# Mutational analysis of a nanobody against a Band 7 domain-containing protein

Target, a Band 7 domain-containing protein from Eumetazoa: MVLSRARILQEYERAVIFRLGRLVQGGAKGPGIFFILPCIDAYARVDLRTRTYDVPPQEVLTKDSVTVSVDAVVYYRVSNATVSIANVENAHHSTRLLAQTTLRNTMGTRHLHEILSERMTISGSMQLSLDEATEAWGIKVERVEIKDVRLPVQLQRAMAAEAEAAREARAKVIAAEGEQKASRALREASEVIGDSPAALQLRYLQTLNTISAEKNSTIVFPLPIDILTYFMKSKESYEASHSHS

Starting nanobody, numbered sequentially along the chain: QVQLQESGGGLVQAGGSLRLSCAASERPISEFRMGWFRQGPGKEREFAAAISRSGRSTYYADSVKGRFTISRDNDKNTVYLQMNSLKPDDTAVYYCAALEYRYYPSGFYEGDLDYWGQGTQVTVSS

Co-folded model of the target and the binder:
């Protein structure tokens, strides 16, 4: 006589049972008692409760070619116990890897100001994208929260130094000389600063050059940069055709 | 190559409801992540709602969350936006948009979308 064994499942658990290597009909066993045949059955317990995953900080190049460090939290759970066991070797591992990749890609397709000012919209779009991708292996992504967006210390220092230099230049112009020269210099300085698109681009390029020189960082993200460059070129072309900024 | 046709817009009193429809042709909408944007008078076009290809996941702008419901019927090749508890601030041209599935995850952002409808006017009176 084959001995059977009783097992107990919690309300939040399901059991996926294989008999002679085949998935047992009727899907995953629900909570309560279930029985297995020890010689021919294999089973997996699946916890259906929401899990959190702290995505490690990712250094990524934004659409503006600014390097940032971004981390996030992903809330997910198993939505289909059978699929999560049968269709993928490790659904949790795959979900965590995809979260890292999606965070990197998401940051690379947005400008820095968008990342800083529209975190909730980006988080929502990221949640939808992850959930769509993880459906095939029985995972539901419930929420994504972008926690911190950090500029590297060298970049923060360069931006602060440039801001201090701009304030110092304005102060020098104001203090420099007689009435007409001071008035003319102030108007010229104001007009140069007022050309903000070009001035901002020059400031950005100066910052990148400083970081590049200090870190010799031309190789920091060779693979992601190639992919991001392709997407940035495609997106810039598409944005130009829509002309909203 | 998909064409999107919005319908169901019109005039409604505050507190009322409307259901917008977006019918697609030439390709099944099951291939697309779908969503709605809106543009109020003198404002920038803004995101309202999005739905995954399977319909399992939805996302809403904070301004419409709890009042609007996006849904899809792949058999009818149509996406719906059920708008309840309408406010005068909801007055806008509503656009249906589609994002083609990509090998890699991508966002649902205005500049990134592959196809747009022509828009339907929704006016909410006091």
């Amino acid at each position: 006589m084959v001995l059977s064994r009783a097992r107990i499942l919690q309300e939040y658990e399901r059991a996926v049972i294989f008999r002679l290597g085949r998935l047992v009909q009727g899907g995953a066993k629900g909570p309560g008692i279930f029985f297995i045949l020890p010689c021919i059955d294999a089973y997996a317990r699946v916890d259906l409760r929401t899990r959190t995953y702290d995505v490690p900080p990712q250094e990524v190049l934004t659409k503006d070619s600014v390097t940032v460090s971004v981390d996030a939290v992903v809330y997910y759970r198993v939505s289909n116990a059978t699929v999560s066991i049968a269709n993928v070797e490790n659904a949790h591992h795959s979900t965590r890897l995809l979260a890292q990749t999606t965070l990197r890609n998401t940051m690379g397709t947005r400008h820095l100001h968008e990342i800083l000012s529209e975190r909730m919209t980006i988080s929502g779009s990221m949640q939808l994208s992850l959930d769509e991708a993880t459906e095939a292996w029985g995972i539901k992504v419930e929420r994504v929260e972008i926690k911190d967006v950090r500029l590297p210390v060298q970049l923060q220092r360069a931006m602060a130094a440039e801001a201090e230099a701009a304030r110092e230049a304005r102060a020098k112009v104001i203090a420099a000389e007689g009435e007409q020269k001071a008035s003319r210099a102030l108007r010229e300085a104001s007009e140069v600063i007022g050309d903000s698109p070009a001035a901002l681009q020059l400031r950005y390029l100066q910052t990148l050059n400083t970081i590049s020189a200090e870190k010799n960082s031309t190789i920091v993200f060779p693979l992601p940069i190639d992919i991001l460059t392709y997407f940035m070129k495609s997106k810039e072309s598409y944005e130009a055709s829509h002309s909203h900024s | 190559q998909v064409q999107l046709q919005e319908s169901g817009g019109g005039l409604v009193q505050a507190g009322g409801s409307l259901r917008l429809s977006c019918a697609a042709s030439e390709r099944p909408i099951s291939e697309f992540r779908m969503g709605w944007f809106r543009q109020g008078p003198g404002k920038e076009r803004e995101f309202a709602a999005a739905i995954s290809r399977s319909g399992r996941s939805t996302y809403y702008a904070d301004s419409v969350k709890g009042r609007f419901t996006i849904s899809r019927d792949n058999d009818k090749n149509t996406v719906y936006l059920q708008m309840n508890s309408l406010k005068p601030d909801d007055t806008a041209v509503y656009y249906c948009a589609a994002l083609e599935y990509r090998y890699y995850p991508s966002g649902f952002y205005e500049g990134d979308l592959d196809y747009w409808g022509q828009g339907t006017q929704v006016t909410v009176s006091s």

All structures and binding outcomes below come from computation, not from experiment.

## 1. Y59K

Binder Y59, in CDR2, lies against target T121 and G124 and hydrogen-bonds to the M120 backbone. Its mutation to lysine is predicted to be strongly deleterious relative to the starting design, the initial baseline. The variant cannot be placed reliably on the target, suggesting that a flexible cation cannot replace the ring against this helix.

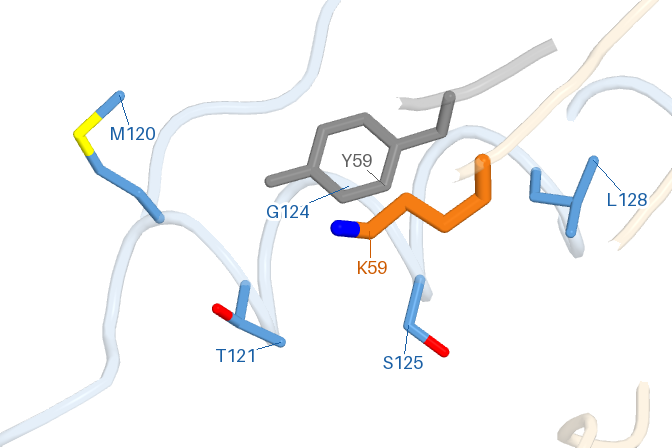
Y59K near target M120, T121 and G124, with the old side chain gray, the new one orange and target residues blue. These views use one predicted model apiece and draw its polar contacts as dashes; the discussion ignores those that don't recur across predictions.

## 2. P105Y

Tyrosine replaces CDR3 residue P105, which touches target L98 and T102. The mutation is predicted to be beneficial and enters the baseline. Y105 rests against target T109 and hydrogen-bonds through its backbone to S129, while binder Y104 and S106 gain contacts with target T101 and T106, respectively. Both the larger ring and the release of proline's backbone constraint may contribute.

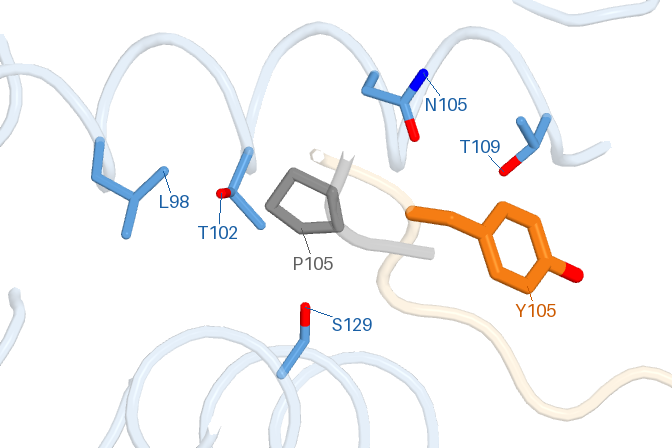
P105Y with target L98, T102, T109 and S129.

## 3. F108T

In the new baseline, CDR3 residue F108 has no stable contact with the target. Threonine here is predicted to be beneficial and is carried forward. T108 hydrogen-bonds to the target T121 backbone, so a small hydroxyl-bearing residue probably suits this site better than an unengaged ring. Binder R56, T58 and Y103 also gain hydrogen bonds, although some packing against target L128 and T101 is lost.

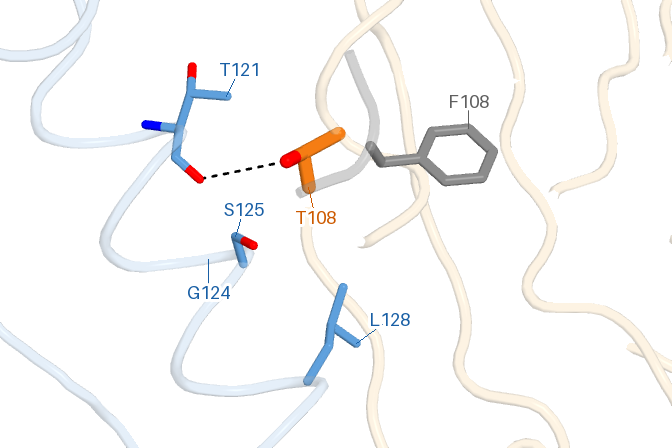
F108T near target T121 and G124, with the old binder overlaid on the new pose.

## 4. Y109H

CDR3 residue Y109 sits against target R110, T121 and I122. Exchanging it for histidine is predicted to be strongly deleterious, so the baseline stands. H109 still touches R110 and adds a hydrogen bond to target E114, but leaves T121 and I122. The new polar bond apparently cannot compensate for the lost nonpolar contact.

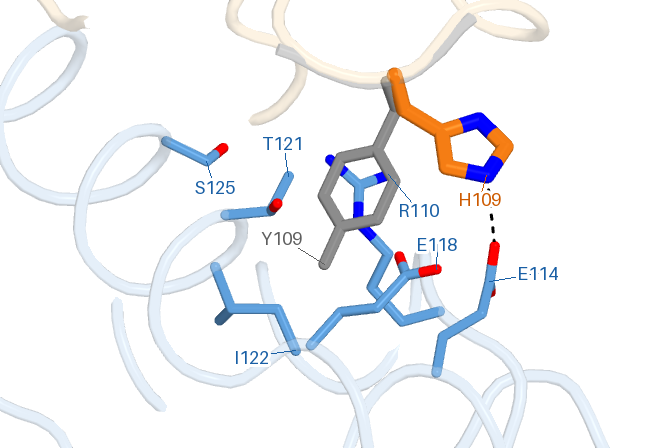
Y109H among target R110, E114, T121 and I122.

## 5. Y109H and L113I

This variant pairs Y109H, at the contact with target R110, T121 and I122, with L113I, at a CDR3 position lacking a stable target partner. The pair is predicted to be strongly deleterious and is dropped. H109 again trades T121 and I122 for E114, and I113 stays unengaged. Isoleucine evidently does not rescue the histidine.

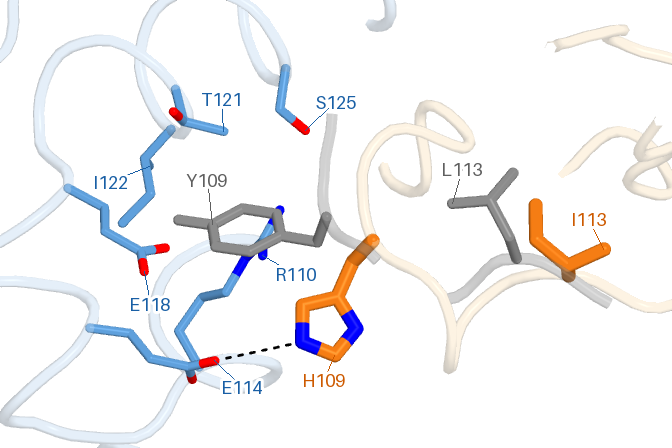
The Y109H and L113I variant, with target R110, E114, T121 and I122.

## 6. S57W

Binder S57, in CDR2, fits against target L128 and D131. Tryptophan at this position is predicted to be highly deleterious, and serine stays. No reliable binding pose emerges, plausibly because the indole is too large for the space beside the target helix.

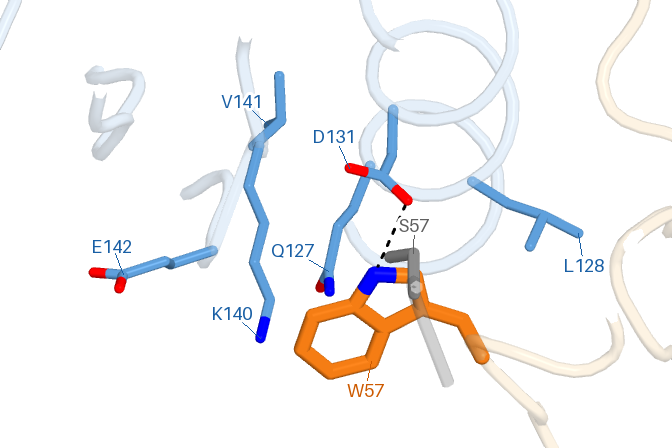
S57W beside target Q127, L128, D131 and K140.

## 7. R33N

CDR1 residue R33 forms a salt bridge with target E132 and a hydrogen bond with S129. The change to asparagine is predicted to be strongly deleterious and is not kept. N33 holds no lasting target contact, and the backbone hydrogen bonds from binder R53 and T58 to target E132 and Q127 disappear. A short, neutral amide probably cannot reach arginine's partners.

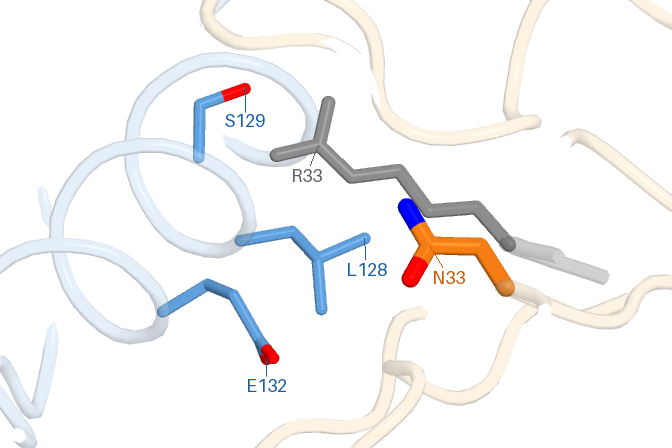
R33N with target L128, S129 and E132.

## 8. Y103D

Aspartate replaces CDR3 residue Y103, which contacts target T102, S129 and A133, with hydrogen bonds to T102 and, through its backbone, S129. The effect is predicted to be roughly neutral, and the baseline keeps tyrosine. D103 has no persistent target partner, and binder S57 loses touch with target L128. The contacts do not explain why these losses cost so little.

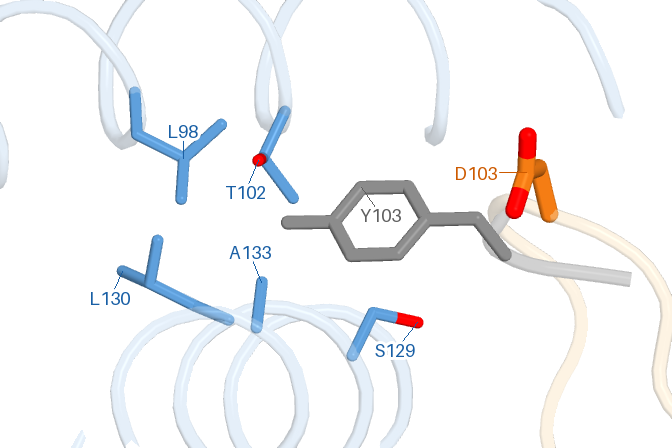
Y103D near target T102, S129 and A133.

## 9. R33S

Binder R33, the partner of target S129 and E132, now becomes serine. This mutation is predicted to be strongly deleterious, leaving the baseline unchanged. S33 does not engage the target, and binder T58 and Y103 lose contacts with target Q127 and T102. As with asparagine, a short polar residue seems to offer nothing in place of arginine's interactions.

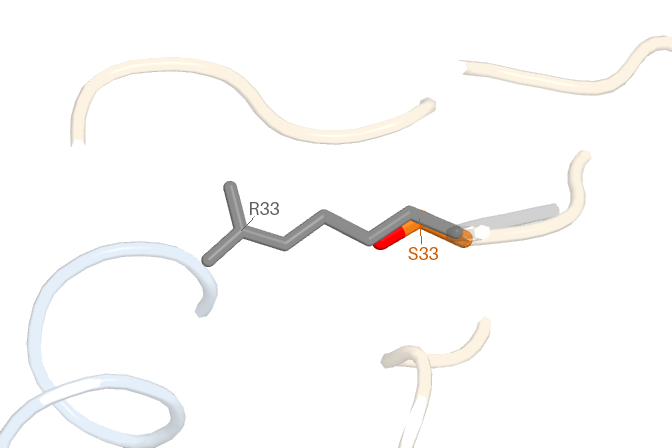
R33S with the old binder overlaid on the new pose and no target residue near enough to draw.

## 10. R33I and Y103F

Isoleucine replaces binder R33, which bonds to target S129 and E132, and phenylalanine replaces Y103, which touches target T102, S129 and A133. Together they are predicted to be deleterious, and neither is retained. Both new residues lack stable target contacts, although binder Y101 now meets target E132. The penalty is milder than for R33N or R33S, hinting that a branched hydrophobic residue is better tolerated, but the mutations are not tested separately.

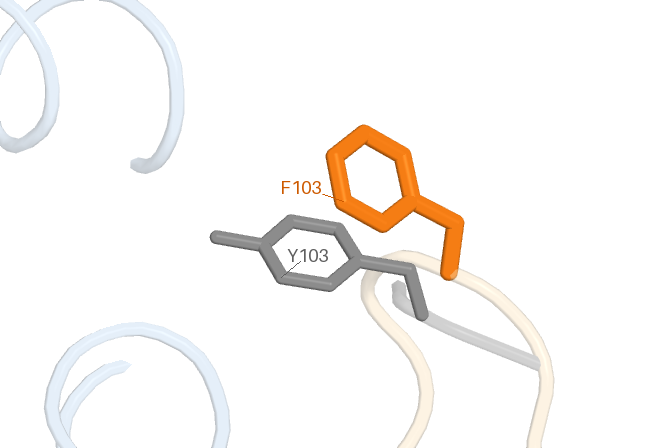
Y103F with the old binder overlaid on the new pose and no target residue within drawing range.

## 11. Y109Q

Glutamine takes the place of binder Y109 against target R110, T121 and I122. It is predicted to be severely deleterious, so tyrosine remains. Like histidine, Q109 keeps R110 and bonds to target E114 while giving up T121 and I122. The repeated pattern suggests that covering this nonpolar patch matters more than reaching E114.

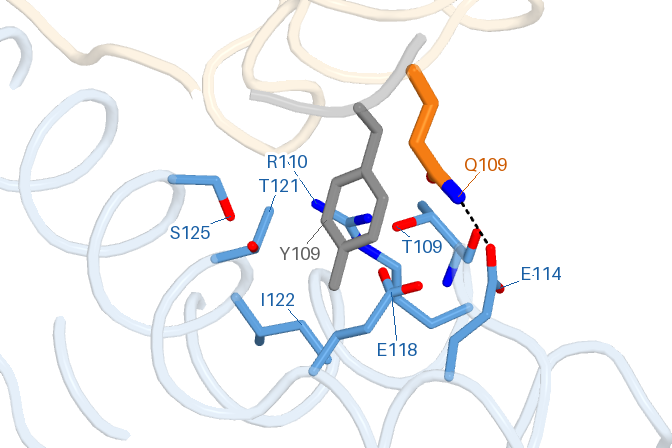
Y109Q among target R110, E114, T121 and I122.

## 12. Y105R

Binder Y105, which leans on target T109, is mutated to arginine. The variant is predicted to be strongly deleterious and is discarded. R105 loses that contact and places a positive charge near target R110. Repulsion and lost packing are the likely causes.

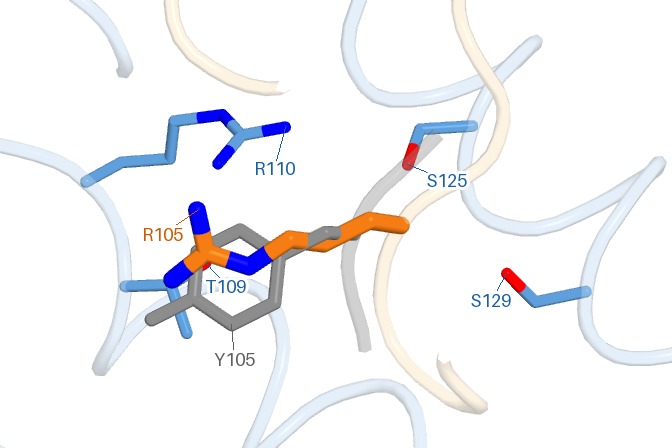
Y105R beside target T109 and R110.

## 13. S106G and L113I

In CDR3, S106 hydrogen-bonds to target S125 and touches S125 and L128, whereas L113 has no stable partner. Combining S106G with L113I is predicted to be beneficial, and both join the baseline. G106 bonds to S125 through its backbone, I113 remains unengaged, and binder T108 and Y109 gain contact with target G124 and E114, respectively. Glycine may let the loop settle closer to the helix, although neither mutation can be credited alone.

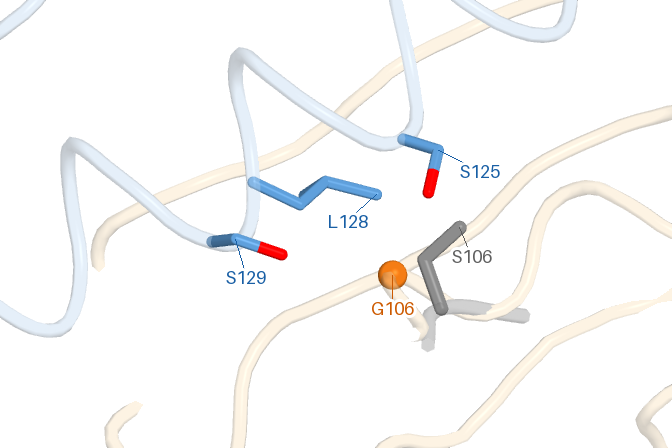
S106G with target S125, L128 and S129.

## 14. Y109E and D112P

Binder Y109 now contacts target R110, E114, T121 and I122 and bonds to the I122 backbone, while CDR3 residue D112 forms a salt bridge with R110. Mutating them to glutamate and proline, respectively, is predicted to be strongly deleterious, and the baseline holds. Neither new residue engages the target, and the pose shifts. Lost packing, the missing salt bridge and proline's rigidity could each contribute.

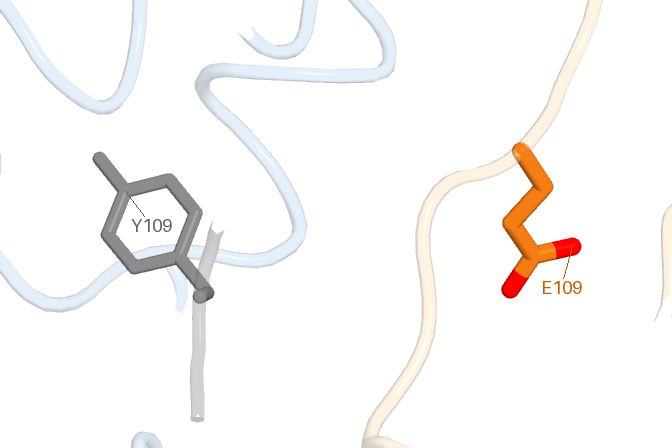
Y109E with the old binder overlaid on the new pose and no target residue close enough to show.

## 15. S57Y

In the current baseline, binder S57 touches and hydrogen-bonds to target D131. Tyrosine here is predicted to be highly deleterious and is not adopted. As with tryptophan, the complex cannot be modelled with confidence, which supports the inference that this position has little room for a large ring.

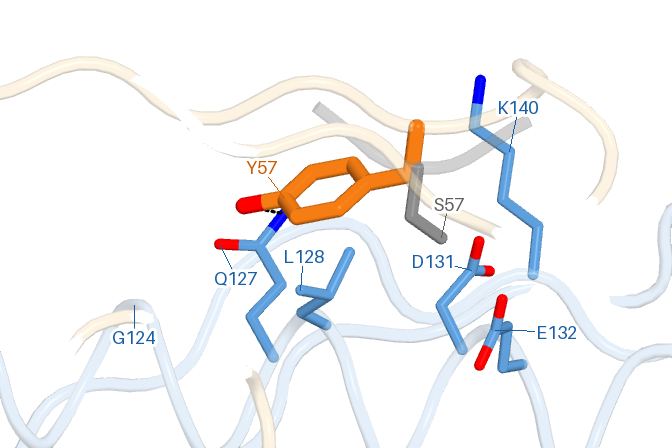
S57Y near target Q127, L128, D131 and K140.

## 16. R33V and Y109L

Valine replaces binder R33, salt-bridged to target E132, and leucine replaces Y109, which contacts target R110, E114, T121 and I122. The combination is predicted to be approximately neutral and does not displace the baseline. L109 preserves contact with R110, T121 and I122, consistent with a need for hydrophobic bulk rather than an aromatic ring. V33 has no stable partner, but binder F47, Y101 and Y104 gain contacts with target T121, E132 and T101, respectively. These may offset the lost salt bridge, which appears dispensable in this context.

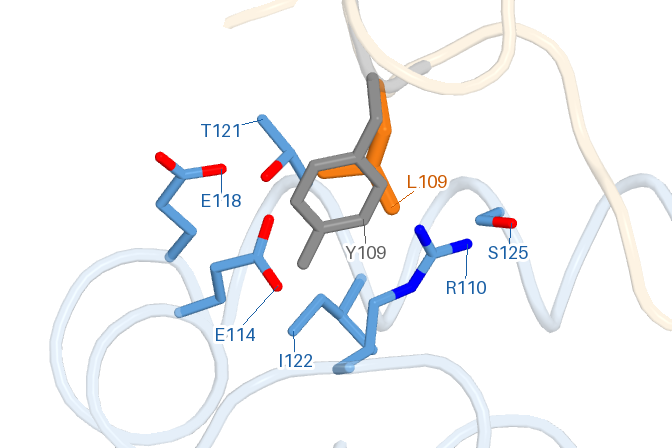
Y109L among target R110, E114, T121 and I122.

## 17. Y104F and G106A

CDR3 residue Y104 touches and hydrogen-bonds to target N105, and the backbone of binder G106 bonds to target S125. Y104F with G106A is predicted to be strongly deleterious, so both are left out. No dependable pose is found. The missing hydroxyl, the added methyl near the helix, or both may be responsible, although the earlier serine shows that position 106 can accommodate a side chain.

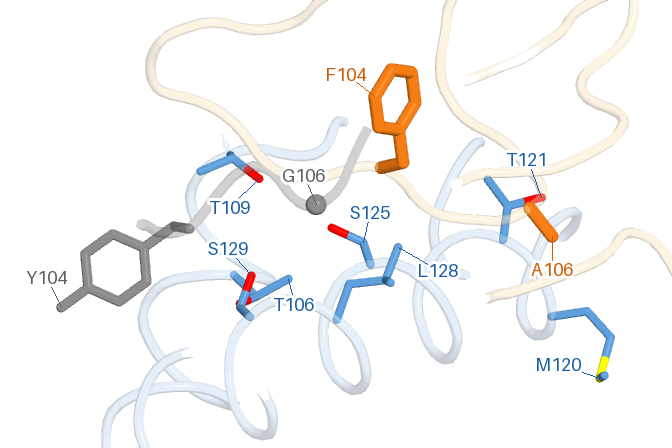
Y104F and G106A overlaid on the earlier design's pose, with target T106, T109, S125 and S129.

## Final design and predicted preferences

The best design carries P105Y, F108T, S106G and L113I. Its interface is modelled with confidence, and its predicted binding is far better than that of the starting nanobody.

Final sequence: QVQLQESGGGLVQAGGSLRLSCAASERPISEFRMGWFRQGPGKEREFAAAISRSGRSTYYADSVKGRFTISRDNDKNTVYLQMNSLKPDDTAVYYCAALEYRYYYGGTYEGDIDYWGQGTQVTVSS

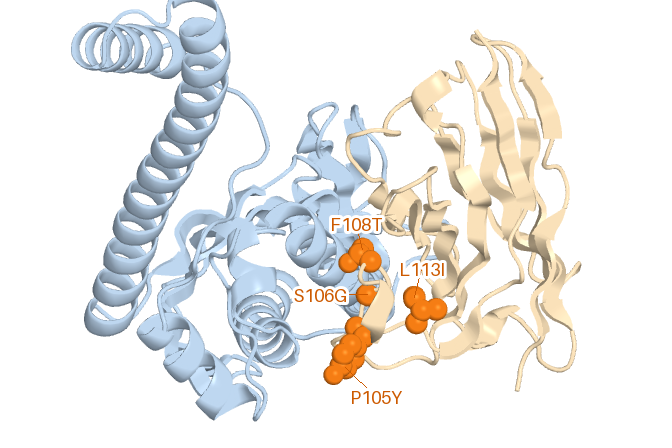
The final complex, with the target pale blue, the binder pale orange and side chains that differ from the start as orange spheres.

The predictions favor a binder that covers the target helix from M120 to E135 with CDR2 and CDR3. At the acidic end, binder R33 and R53 pair with target E132, and binder R56 with target D131. Near the other end, binder D112 pairs with target R110. Of these binder residues, only R33 is mutated alone.

The preferred binder side chains are tyrosine at 59 and 105, a large hydrophobic group at 109 (tyrosine, or possibly leucine), threonine at 108 and a small serine at 57. Y104, G106 and I113 belong to the favored combination, but their evidence comes from paired mutations. Position 103 appears tolerant despite its contacts.

The predictions disfavor large aromatics at 57, lysine at 59, histidine or glutamine at 109, short polar residues at 33, and a positive charge at 105 beside target R110.